Reading a nanobody interface with a DNA ligase BRCT domain

The target is the BRCT domain of DNA ligase from Lawsonia intracellularis. Its site is a surface of helices and neighboring loops that presents both charged and hydrophobic side chains. All the structures and binding effects described here are computed, and none has been measured.

Target sequence: TTKGFFTGKKLLFTGTLERPRAEMKRLAEEAGAIVMTGISHKLDYVIAGKNPGSKLNKAQELHISILDEPTFLQKLLIVL

Starting nanobody (VHH): DVQLVESGGGLVQAGGSLRLSCAASGFTFSDYIMYWGRQAPGKGREWVSGILDDGSVTAYASSVKGRFTISRDNAKNTLYLQMNNLKPEDTALYYCARSASARYYKPHYRPAHWGQGTQVTVSS

Residues are numbered sequentially along each chain, without an antibody numbering scheme. At the start, binder I33 and Y35 in CDR1, W47 in the framework, and V57 and A59 in CDR2 cover a mostly hydrophobic patch made of target L73, Q74, L77, I78 and V79. Binder D53 and D54 form salt bridges with target R19, while CDR3 reaches target R26 and E30. Each variant is made from and compared with the parent, meaning the best design so far. Mutations always refer to the binder.

The first variant is L52Y/V57W/A59Y/Y104I. In the parent's CDR2, L52 rests against target R19, V57 against target L73, Q74 and L77, and A59 against target L77, while Y104 in CDR3 grazes target R26 and E30. Predicted affinity falls sharply, and the parent stays. The variant cannot be placed reliably on the target. Three new aromatic side chains may overcrowd CDR2, though no single mutation can be blamed.

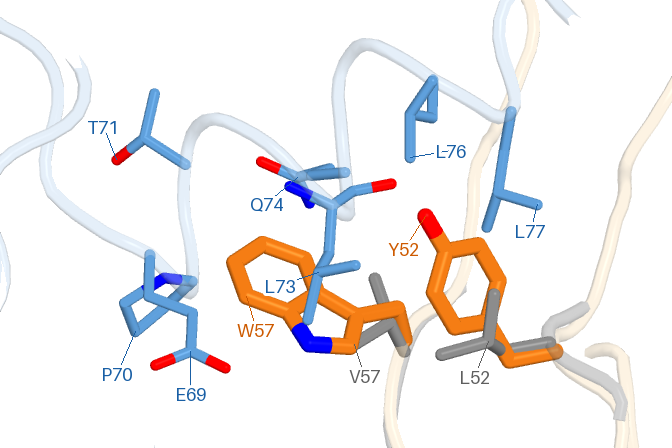
L52Y and V57W laid onto the parent's pose near target L73, Q74 and L77, with old side chains gray, new ones orange and target residues blue. Here and below, any dashes link polar atoms that lie close in one sampled model; only those that persist from model to model count as bonds in the text.

D31T/S101G changes a CDR1 aspartate with no stable target contact and a CDR3 serine that only brushes target E30. The variant is predicted to bind far better and becomes the parent. Binder T31 gains a backbone hydrogen bond to target R26, and G101 still just brushes target E30. The new bond, the removal of a negative charge near an acidic surface, or glycine's flexibility could each contribute.

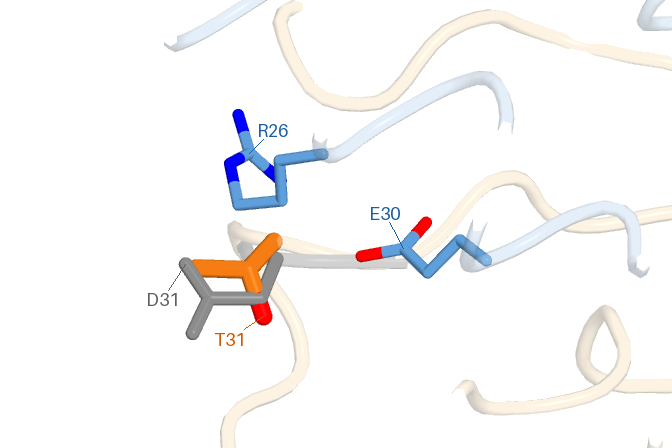
D31T near target R26 and E30, with the old binder laid onto the new pose.

S99A removes the hydroxyl from a CDR3 serine in faint contact with target E30. Predicted affinity rises, and the mutation is carried forward. Binder A99 now sits against that glutamate. A hydroxyl is costly to bury without a partner, so a plain methyl group probably fits this spot more easily.

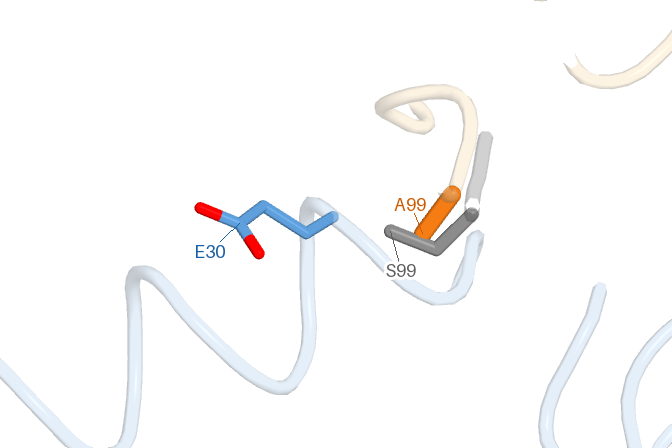
S99A beside target E30.

Y32N replaces a CDR1 tyrosine that lies against target E30. Predicted affinity decreases, so the tyrosine stays. Binder N32 hardly reaches the glutamate, binder I33 loses its backbone hydrogen bond to it, and binder A112 loses its packing against target T2. The broad ring seems to provide contact surface and also to hold its neighbors in position.

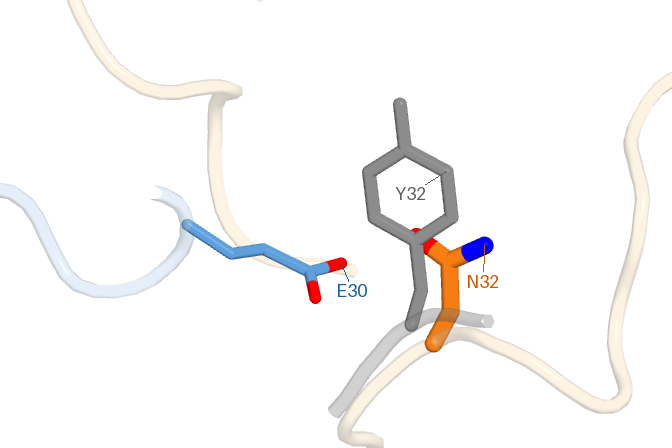
Y32N next to target E30.

T31D/D53E/V57A/A102S alters all three CDRs. In the parent, T31 has its backbone hydrogen bond to target R26, and D53 forms salt bridges with target R19 and R26 while touching target L27. Binder V57 covers target L73, Q74 and L77, and binder A102 bonds backbone to backbone with target E29 and rests on target G32. This variant is far inferior by the score and is dropped. The binder shifts, its D31 and E53 hold no lasting contacts, A57 keeps only target L73, and S102 skims target R26. Binder R103 gains a salt bridge with target E23 and binder P111 meets target V79, but these apparently cannot offset the losses, which include CDR1's hold on target E30.

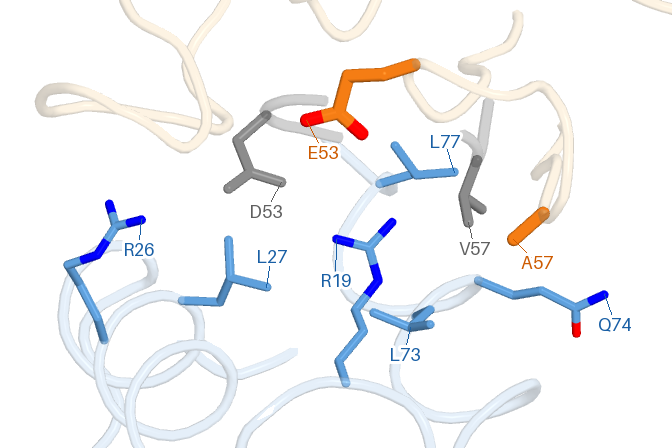
V57A and D53E with target R19, R26, L27, L73, Q74 and L77.

I33N/D53S/G101R/A102S also spans the three loops. Binder I33 touches target L27, L76 and L77 and has a backbone hydrogen bond to target E30, whose backbone also pairs with that of binder G101. Binder D53 and A102 have the parental contacts just described. Predicted affinity increases, and all four mutations pass into the new parent.

The binder settles into a different pose. Its N33 touches only target L77 and S53 has no stable contact, while R101 and S102 both lie against target E30, with S102 now making the backbone-to-backbone bond. Binder S56 gains a hydrogen bond to target R19 and A59 reaches target Q74, although binder T31, Y32 and Y35 each give up a contact. The benefit probably belongs to the arrangement as a whole, since A102S was also part of the preceding variant.

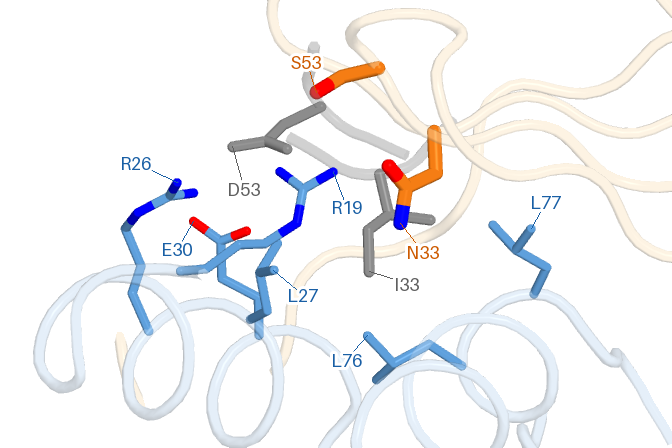
I33N and D53S among target R19, R26, L27, E30, L76 and L77.

In N33I/S56G/V57A/R101G, the outgoing asparagine touches target L77, the serine bonds to target R19, the valine covers target L73, Q74 and L77, and the arginine lies on target E30. The variant is predicted to bind much worse and is set aside. In a shifted pose, binder I33 still meets target L77, but G56 scarcely reaches target R19, A57 retains only target L73, and G101 has no steady partner. Binder W47 and L52 also lose their grip on target L77. Trimming several contact side chains at once likely leaves too little support.

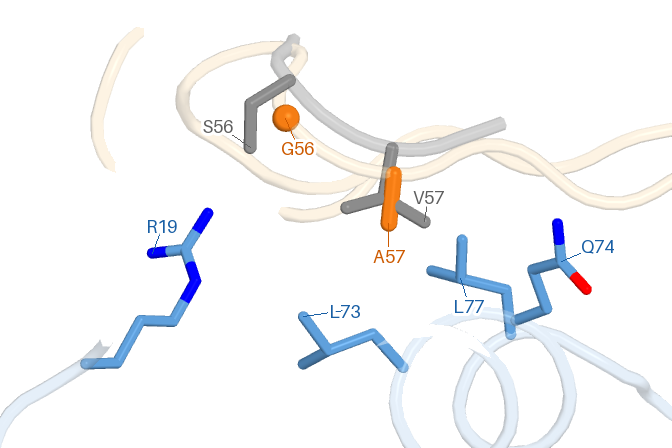
V57A and S56G with target R19, L73, Q74 and L77.

G50E/R101H replaces a CDR2 glycine at the edge of target L77 and the arginine lying on target E30. Predicted affinity falls steeply, leaving the parent unchanged. No dependable pose emerges. A charged side chain may fit poorly beside the leucine, and histidine lacks arginine's reach and reliable positive charge, so either mutation could be responsible.

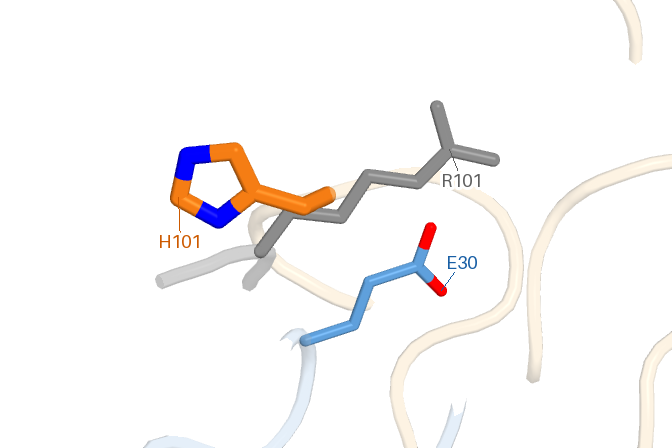
R101H laid onto the parent's pose beside target E30.

A59L/Y105T enlarges an alanine that touches target Q74 and L77 and shrinks a CDR3 tyrosine that rests on target E30. By the score the pair is far inferior, and it is not kept. Binder L59 adds a contact with target I78, but the pose moves, binder W47 loses its packing on target L77 and I78, and T105 makes no stable contact. The leucine may gain its extra surface at the tryptophan's expense, and the missing ring may add to the cost.

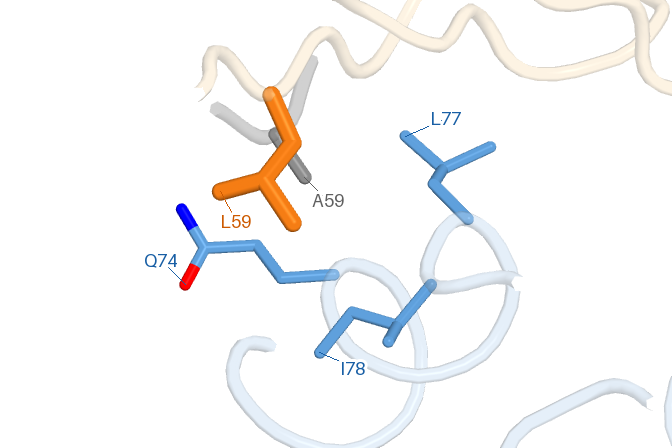
A59L against target Q74, L77 and I78.

S102D changes the serine that both touches target E30 and bonds to its backbone. Predicted affinity decreases greatly, so serine is retained. Binder D102 preserves the backbone bond but loses the packing, and binder L52 comes away from target L77, while Y109 picks up target T1. A likely cause is repulsion between the new carboxylate and target E29 and E30.

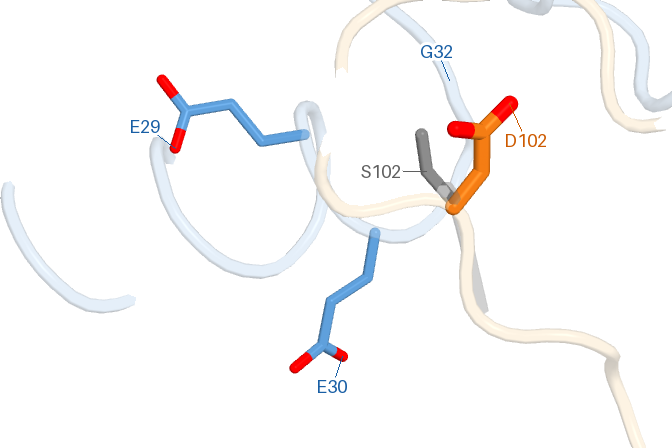
S102D near target E29, E30 and G32.

T58A/S102G removes that same serine side chain from target E30 and shortens a CDR2 threonine that grazes target Q74 and L77. The result is predicted to bind far worse, and the parent stands. There is no trustworthy pose to inspect. Glycine might loosen a stretch of backbone that has to pair with the target, but its effect cannot be separated from that of T58A.

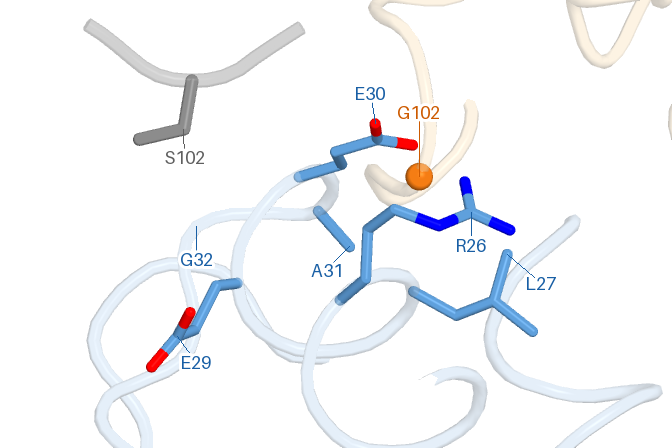
S102G laid onto the parent's pose near target R26, E29, E30 and G32.

T31D/V57A combines a change at a threonine that now has no steady contact with one at the valine covering target L73, Q74 and L77. Predicted affinity falls a long way, and neither is kept. Binder D31 also lacks a contact, A57 reaches only target L73, and binder L52 slips off target L77. Thinner hydrophobic packing plausibly explains part of the loss.

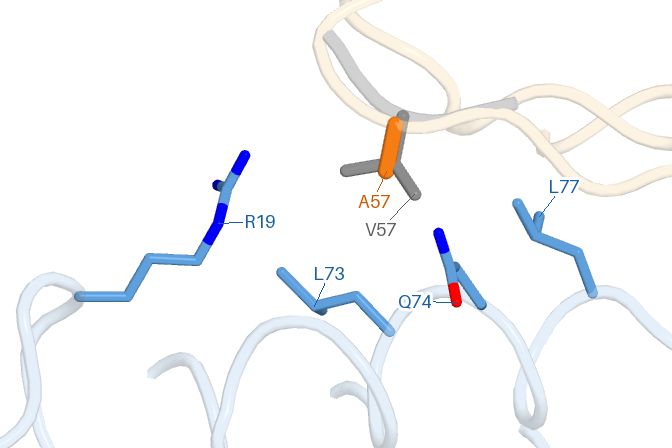
V57A with target R19, L73, Q74 and L77.

G50Q/I51T changes adjacent CDR2 residues, each in marginal contact with target L77. The variant is far inferior by the score and is discarded. Its position on the target is uncertain. Position 50 may have little room for a side chain, charged or neutral, or the isoleucine may be needed to support the loop.

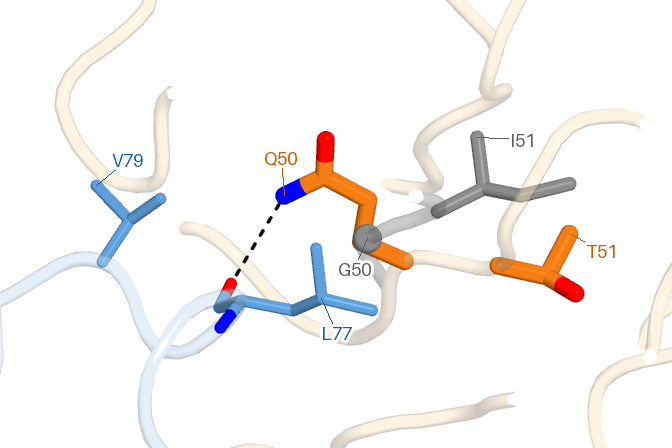
G50Q and I51T near target L77 and V79.

I51F/Y105R replaces the isoleucine that skims target L77 and the tyrosine resting on target E30. Predicted affinity decreases sharply, and the parent remains. Binder F51 still only skims the leucine, and R105 finds no lasting contact despite a charge that could attract the glutamate. Loss of the tyrosine's packing is one possible cause, and extra bulk at position 51 is another.

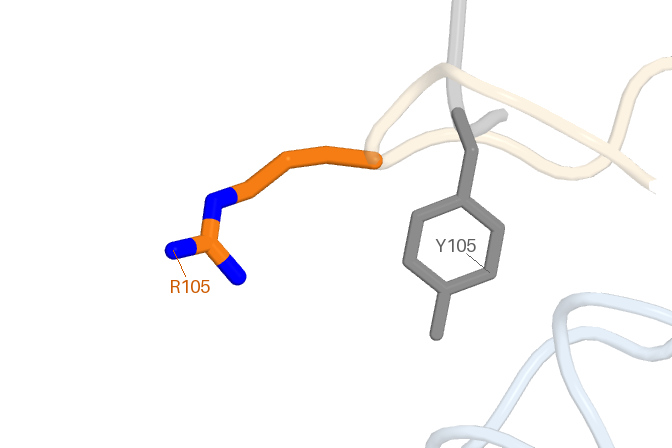
Y105R with the old binder laid onto the new pose and no target residue near enough to draw.

R101S shortens the arginine that lies along target E30. This mutant is predicted to bind much worse, so arginine stays. Binder S101 hardly meets the glutamate, the pose shifts, S102 loses its backbone bond to target E30, and L52 leaves target L77. The long, positive side chain appears to steady the surrounding interface, even though its own modelled contact is packing and not a salt bridge.

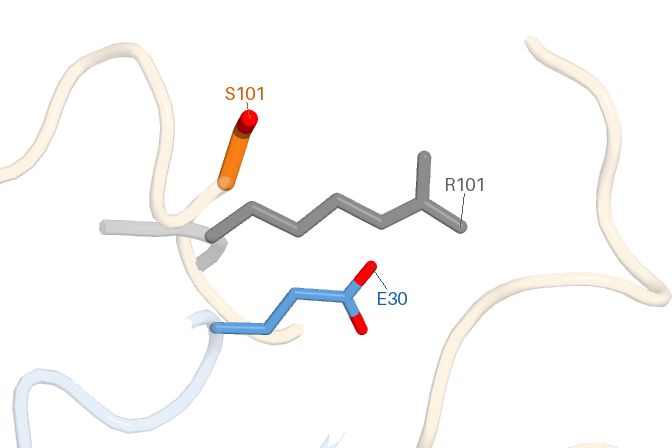
R101S beside target E30.

I51W puts a large aromatic group in place of the isoleucine at the fringe of target L77. Predicted affinity falls heavily, and the mutation is dropped. Binder W51 has the same slight contact, while binder D54 now lies near the like charge of target E23. The direct contacts do not explain so large a loss, but the bulk may distort CDR2.

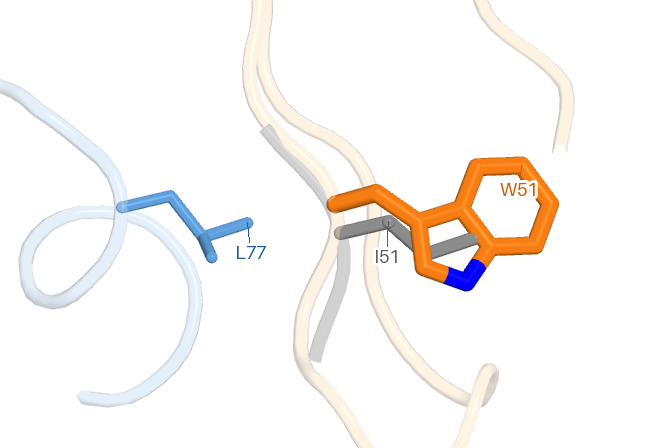
I51W near target L77.

V57A on its own trims the valine spanning target L73, Q74 and L77. The variant is predicted to bind worse, and valine is kept. Binder A57 just grazes the two leucines, suggesting that valine's branches fill space a methyl group cannot. T31D/V57A cost more on this same parent, so aspartate at binder position 31 seems unfavorable, at least alongside A57, even without a stable contact.

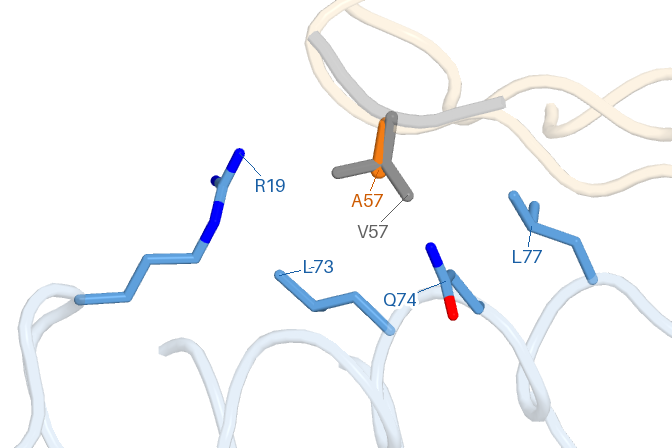
V57A alone, shown with target R19, L73, Q74 and L77.

D54A/S56Y/S102V/Y105F affects two parts of the interface. Binder D54 and S56 hold target R19 through a salt bridge and a hydrogen bond, while binder S102 and Y105 lie against target E30, the serine also bonding to its backbone. Predicted affinity decreases steeply, and the parent is unchanged. No reliable pose is found. Disturbing the polar groups around both target residues probably matters, although the individual effects are unknown.

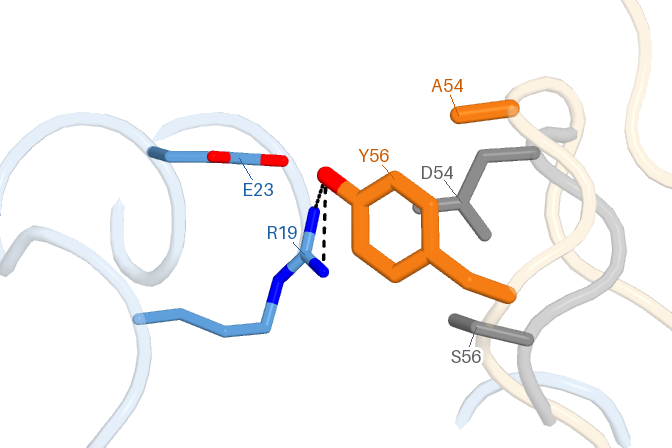
S56Y and D54A near target R19 and E23.

V57A/A112D pairs the trimming of the valine on target L73, Q74 and L77 with a change at a CDR3 alanine that brushes target T2. By the score it is far inferior, and it is not carried forward. Binder A57 holds only target L73, D112 has no stable contact, and a shift in pose brings binder R101 close to target R26. That meeting of positive charges may be why the pair fares worse than V57A alone.

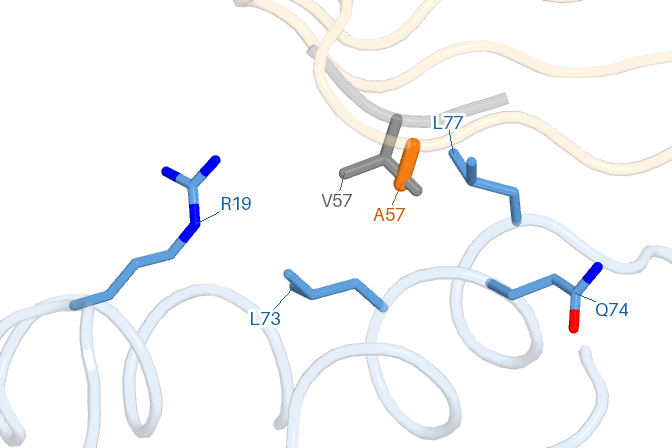
V57A from the V57A/A112D variant, with target R19, L73, Q74 and L77.

The best design overall carries D31T/I33N/D53S/S99A/S101R/A102S relative to the start. It is predicted to bind far better than the starting nanobody, and its interface is modelled with confidence.

Final sequence: DVQLVESGGGLVQAGGSLRLSCAASGFTFSTYNMYWGRQAPGKGREWVSGILSDGSVTAYASSVKGRFTISRDNAKNTLYLQMNNLKPEDTALYYCARAARSRYYKPHYRPAHWGQGTQVTVSS

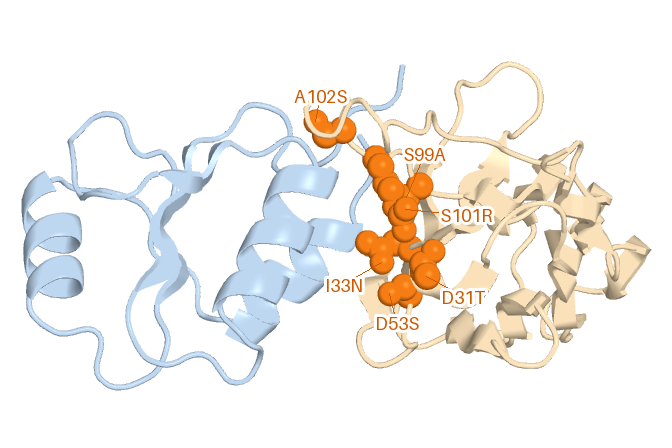
The whole final complex, with the target pale blue, the binder pale orange and the side chains that differ from the start as orange spheres.

The predictions favor a binder that covers the hydrophobic patch around target L77 closely without crowding it. Binder N33, W47, L52, V57 and A59 all meet that leucine, with W47 also bonding to its backbone and reaching target I78 and V79, and Y35 resting on target V79. Valine is favored over alanine at binder position 57, and isoleucine over tryptophan at 51. Variants that enlarge binder G50, L52, V57 or A59 all fare poorly, although always in combination with other mutations.

At target R19, the favored design offers an acidic D54 and a small hydrogen-bonding S56. Around target E30, the predictions favor a small nonpolar A99, a long positive R101, and a small neutral S102 whose backbone pairs with the target's. Tyrosine is favored over asparagine at binder position 32 in the earlier pose, while the support for Y105 comes only from combined mutations. The changes to avoid are aspartate at binder position 102, and probably at 31 and 112, extra bulk in CDR2, and shortening the side chains at 57 and 101.